How can a small protein hold a surface that is greasy in one place and strongly positive in the next? That is the problem posed by this site on an SRPBCC family protein from Planotetraspora. Leucines, valines, prolines and aromatic rings offer patches that reward close, water-excluding contact, while arginines and a lysine among them call for negative or polar partners. Exposed backbone adds places for hydrogen bonds. A binder has to meet all of these demands at once.

The structures and binding effects described here are computed predictions; none of them has been measured.

The target's sequence: MRYEWGEYAFDGAVTVECPSADVLRWLVMPDLMSRWIAGLEAVTLIDSQPDVVGAHTRLDYGGGARSPGTFHGEVVELSDQILIRCYRPAFAQDKYERTVRYDLRAIGAATALRCSVQTRLLGVPAVLRRLPQRNEQVHLNRSLERLRSLAGGRQQLPLLRRIRDSGLQAQPL

The 68-residue minibinder that serves as the starting design: RLERSEIEYYLWIFSRFAGGDGAGFDEYEDFSYSEQFRELRERLKRAYPDEFDDEIDEFFDELLRAIE

The starting design meets the target with three helices and the loop before the third. On helix 1, binder W12 sits among target F71, P89, F91 and Y96, while binder E8 pairs with target R66. Binder Y9 and Y10 make side-chain hydrogen bonds to target backbone. In the loop, binder Y48, E51 and D53 face target L131, R130 and R134, and on helix 3 binder I56 and F59 cover target V127 and L128. Each substitution below is tried on the current lead, which at first is this starting design.

What happens with Y to E at position 48? In this loop, the binder's Y48 lies against target L131 and N135, and its side chain hydrogen-bonds to N135 and to the backbone of L131. The design ranks far worse, so Y48 stays. The prediction no longer places the binder dependably, so no new contacts can be read for E48. A likely reason is that a charged, non-aromatic side chain is a poor replacement for a ring resting on leucine.

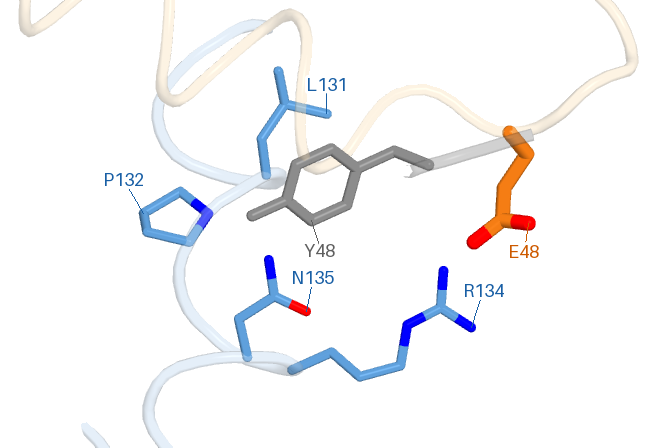
Y to E at position 48, laid onto the earlier design's pose, with the old side chain gray, the new one orange and target L131, P132, R134 and N135 blue. Here and below, any dashes link polar atoms that lie close in one sampled model; the description keeps to bonds found in a majority of the models.

Helix 1 carries F17, which touches target P132. Does L at position 17 serve as well? The substitution is predicted to weaken binding, and F17 is kept. L17 holds no lasting contact with the target, and binder E51 also loses its backbone hydrogen bond to R130. The smaller, non-aromatic side chain probably covers too little of this greasy surface.

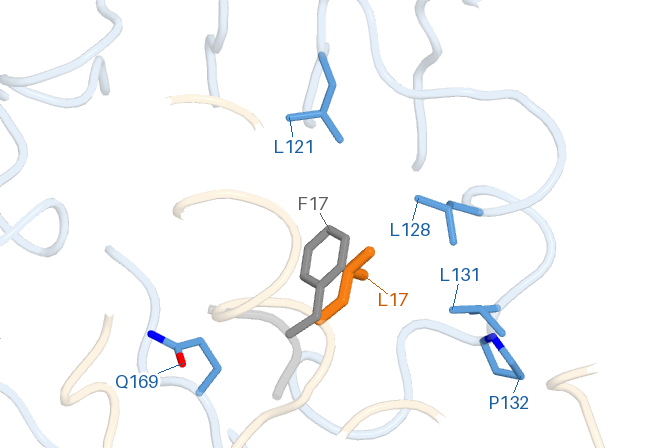
F to L at position 17, with target L121, L128, L131, P132 and Q169.

Consider E to Y at position 51, in the loop. E51 forms a salt bridge with target R134 and a backbone hydrogen bond to R130. Can an aromatic ring take over? Predicted affinity is lower, and the current lead is unchanged. Y51 does lie against R130 and L131, but the salt bridge is gone, as is the bond from binder Y48 to the backbone of L131. Losing a negative charge beside arginines may well be the cost.

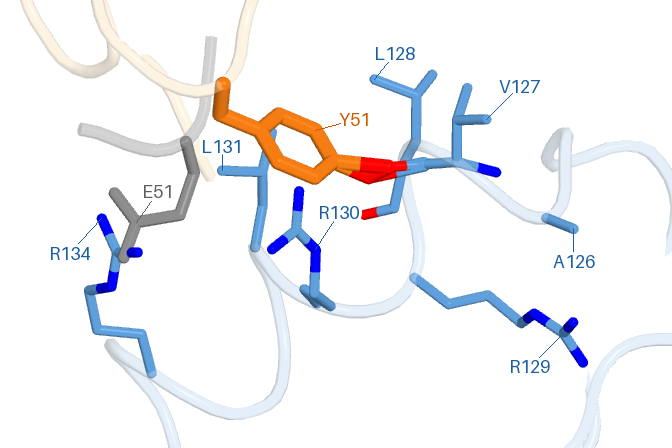
E to Y at position 51, with target A126, V127, L128, R129, R130, L131 and R134.

Near the end of helix 2, the small A47 makes only a glancing contact with target R134. What does K at position 47 do, given the positive charge nearby? This design ranks better and becomes the current lead, carrying K47 forward. The new side chain hydrogen-bonds to the backbone of target G167. A long polar side chain can plausibly reach a partner that alanine cannot.

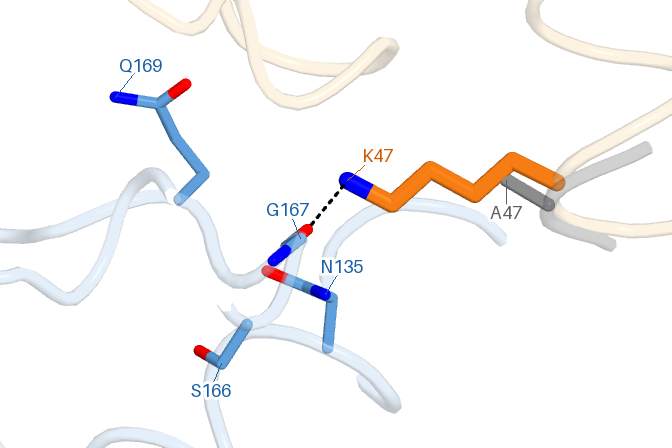
A to K at position 47, with target N135, S166, G167 and Q169.

Position 17 comes up again, now with F to W. In the current lead, F17 touches target L121, V124 and P132. Is there room for a larger ring? The substitution is predicted to strengthen binding, so W17 joins K47 in the lead. W17 reaches L121, L128, L131 and P132, and binder E51 and F52 now meet L131 too, although Y48 loses its bond to that residue's backbone. The larger aromatic surface probably suits this cluster of greasy side chains.

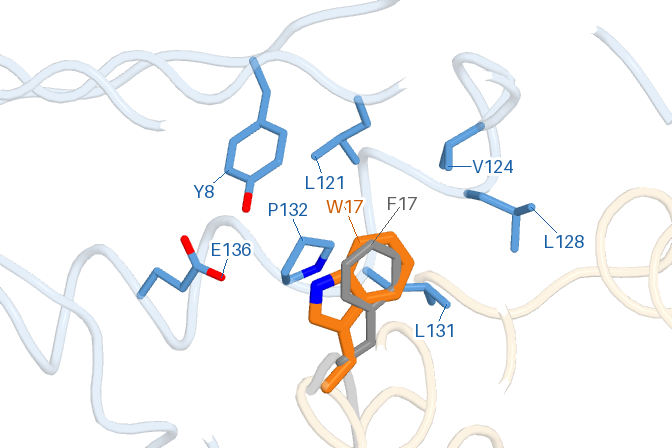
F to W at position 17, with target Y8, L121, V124, L128, L131, P132 and E136.

Could a flexible side chain do the work of a rigid ring? The test is W to M at position 12, where W12 on helix 1 sits against target F71, P89, F91 and Y96. The design ranks worse, and W12 remains. M12 keeps P89, F91 and Y96 but drops F71. Elsewhere, binder E6 loses its contacts with Y3 and Y10 its contact with M1, while R16 and G19 gain backbone hydrogen bonds to Q169. The loss of aromatic surface is a reasonable explanation, though these other shifts blur it.

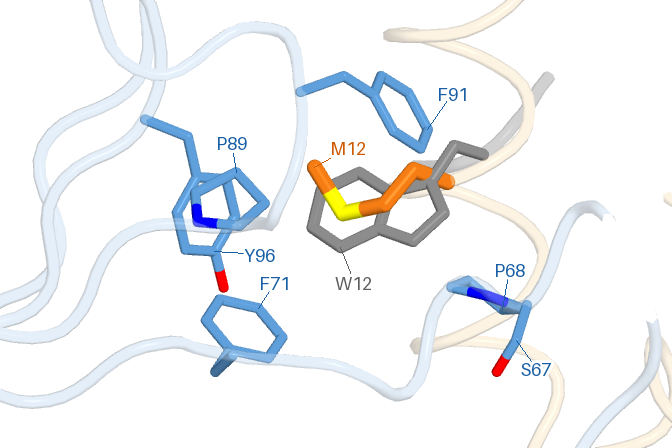
W to M at position 12, with target S67, P68, F71, P89, F91 and Y96.

Now take E to D at position 6, a substitution that keeps the charge but shortens the side chain. E6, on helix 1, hydrogen-bonds to target Y3 and lies against it. Does the length matter? Predicted affinity is about the same, so E6 is retained. D6 gives up Y3 and forms a salt bridge with K95 instead. One polar partnership seems to make up for the other.

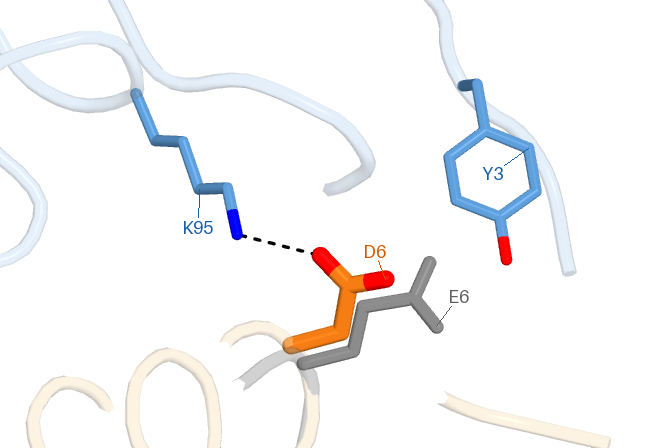
E to D at position 6, with target Y3 and K95.

In the current lead, I13 on helix 1 has no lasting contact with the target. What follows from I to L at position 13, which only rearranges the same greasy bulk? The design ranks level with the lead, and I13 stays. L13 does lie against target Y96 and L121, yet this brings no predicted gain, and the contacts do not explain why.

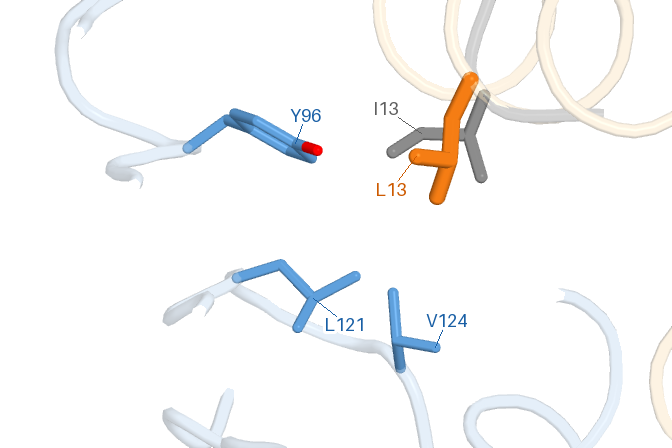
I to L at position 13, with target Y96, L121 and V124.

The loop residue F52 rests against target L131. Is W at position 52 an improvement or an excess? It is predicted to strengthen binding, and W52 enters the lead alongside K47 and W17. W52 still touches L131, while binder W17 regains V124; in exchange, R16 loses Q169 and E51 loses L131. A larger aromatic surface against leucine may help, but the listed contacts alone do not account for the gain.

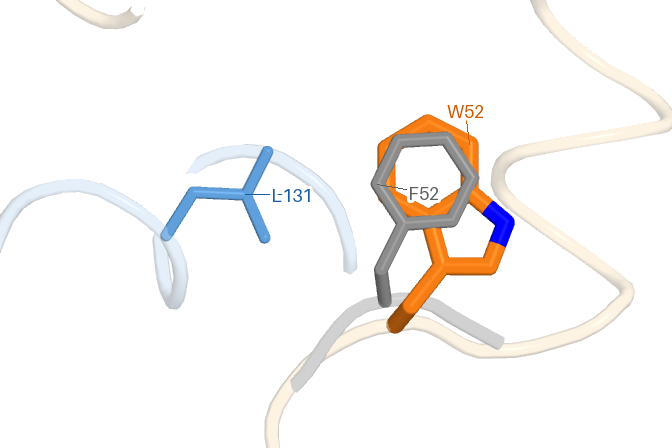
F to W at position 52, with target L131.

Does a changed lead alter the answer for W to M at position 12? Here W12 touches target S67, P68, F71, P89, F91 and Y96, and its side chain hydrogen-bonds to the backbone of P68. This time predicted affinity barely moves, and W12 is kept. M12 retains only P68 and P89, and binder F25 loses R66. So many lost contacts would suggest a penalty, and nothing in the predicted interface shows why none appears.

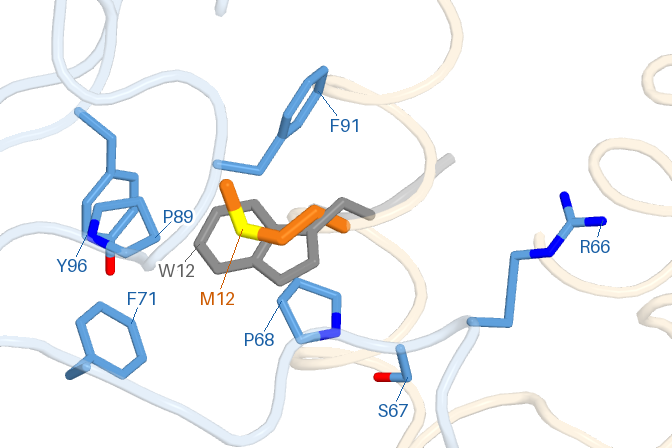
W to M at position 12, with target R66, S67, P68, F71, P89, F91 and Y96.

D to N at position 53 removes a negative charge from the loop while keeping the size. In the current lead, D53 lies against target V127. Is the charge needed? The design ranks about even with the lead, so D53 stays. N53 only grazes V127 and R130. Binder E51 gains L131 and E62 a side-chain bond to the backbone of M1, while E6 loses its bond to Y3. Since D53 has no salt bridge in this lead, its charge may have little to lose.

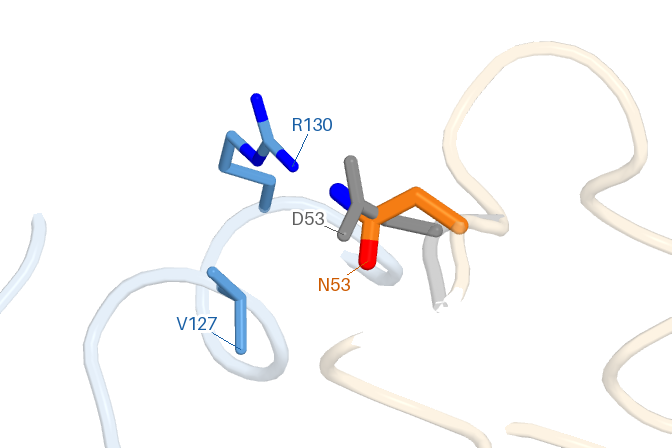
D to N at position 53, with target V127 and R130.

I to L at position 13 also returns, and now I13 already touches target Y96 and L121. Does the other shape fit better? Again there is no clear change in predicted affinity, and I13 remains. L13 meets the same two residues, while E51 gains L131 and W17 loses V124. Two greasy side chains of equal size appear interchangeable here.

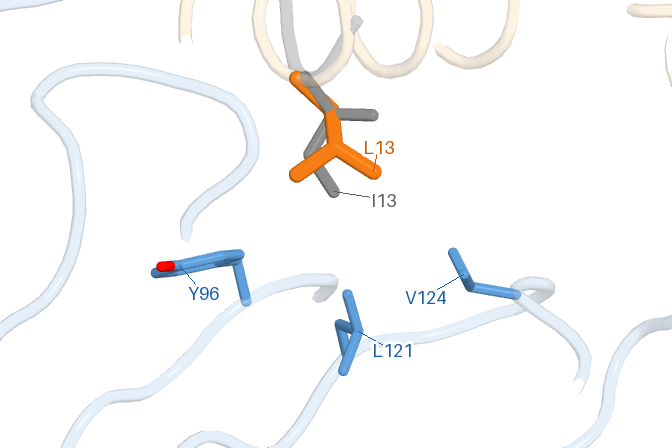
I to L at position 13, with target Y96, L121 and V124.

What if position 6 has no charge at all? With E to V, the E6 that hydrogen-bonds to target Y3 and rests against it gives way to a small greasy residue. The design neither gains nor loses clearly, and E6 is kept. V6 still lies against Y3, and binder S15 and R16 pick up R66 and S67. Contact with the tyrosine ring may be enough to offset the lost hydrogen bond.

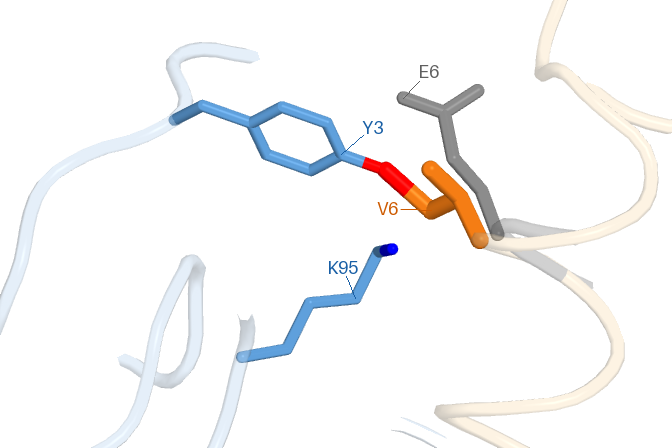
E to V at position 6, with target Y3 and K95.

At position 8, on helix 1, E forms a salt bridge with target R66. Is that charge pair worth more than a greasy contact, as tested by E to I? Predicted affinity stays about the same, and E8 holds its place. I8 lies against F91, while binder I13 loses Y96. Greasy contact with an aromatic ring plausibly compensates for the lost charge pair.

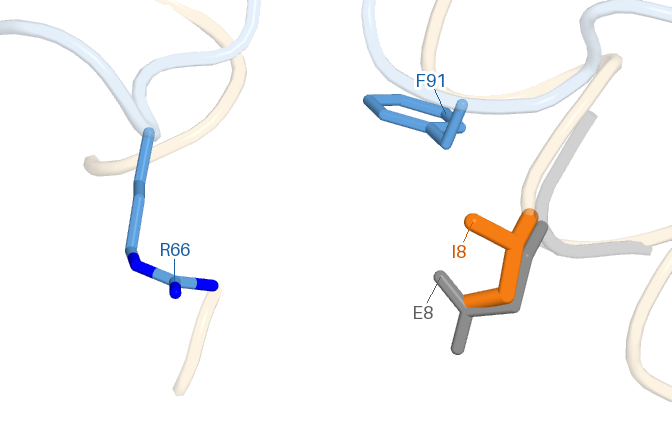
E to I at position 8, with target R66 and F91.

How much rests on Y10, also on helix 1? Its side chain hydrogen-bonds to the backbone of target G123 and lies against that residue. The substitution is Y to G at position 10. It ranks far worse, and Y10 stays. G10 has no lasting contact with the target, and W12 loses its bond to the backbone of P68, though Y48 gains P132. With no side chain, glycine can supply neither the hydrogen bond nor the contact that tyrosine provides.

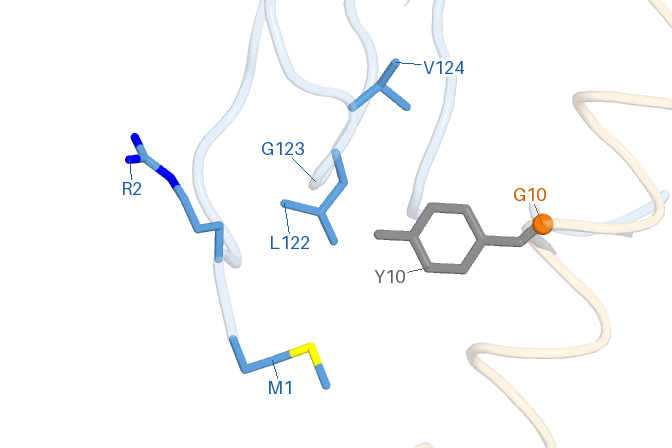
Y to G at position 10, with target M1, R2, L122, G123 and V124.

The best design overall is therefore the lead carrying K47, W17 and W52, and it ranks far better than the starting design. Its sequence: RLERSEIEYYLWIFSRWAGGDGAGFDEYEDFSYSEQFRELRERLKRKYPDEWDDEIDEFFDELLRAIE

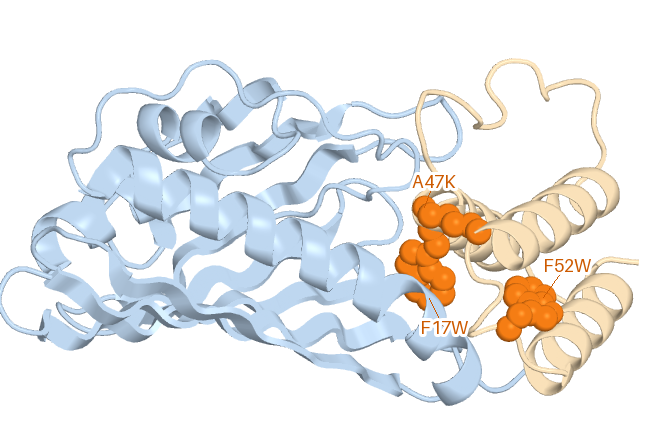
The whole final complex, with the target pale blue, the binder pale orange and the side chains that differ from the start shown as orange spheres.

What does this target want from a binder? The predictions favor broad aromatic side chains where helix 1 and the loop meet the greasy cluster around L121, L128, L131 and P132. At position 17, W ranks above F and F above L; at position 52, W ranks above F. They also favor tyrosine at positions 10 and 48, where glycine and glutamate, respectively, are predicted to be very costly. Position 47 rewards a long polar side chain that can reach the backbone of G167, and position 51 favors a negative charge near R130 and R134 over a tyrosine.

Other positions look more forgiving. Positions 6 and 8 accept either acidic or greasy residues, position 13 takes I or L, and position 53 takes D or N. Position 12 is less settled: M is worse in one lead and about equal in a later one, so W is the safer choice rather than a proven need. The main things to avoid, on these predictions, are stripping the side chain from position 10, putting a charge in place of the ring at position 48, and shrinking the aromatic residue at position 17.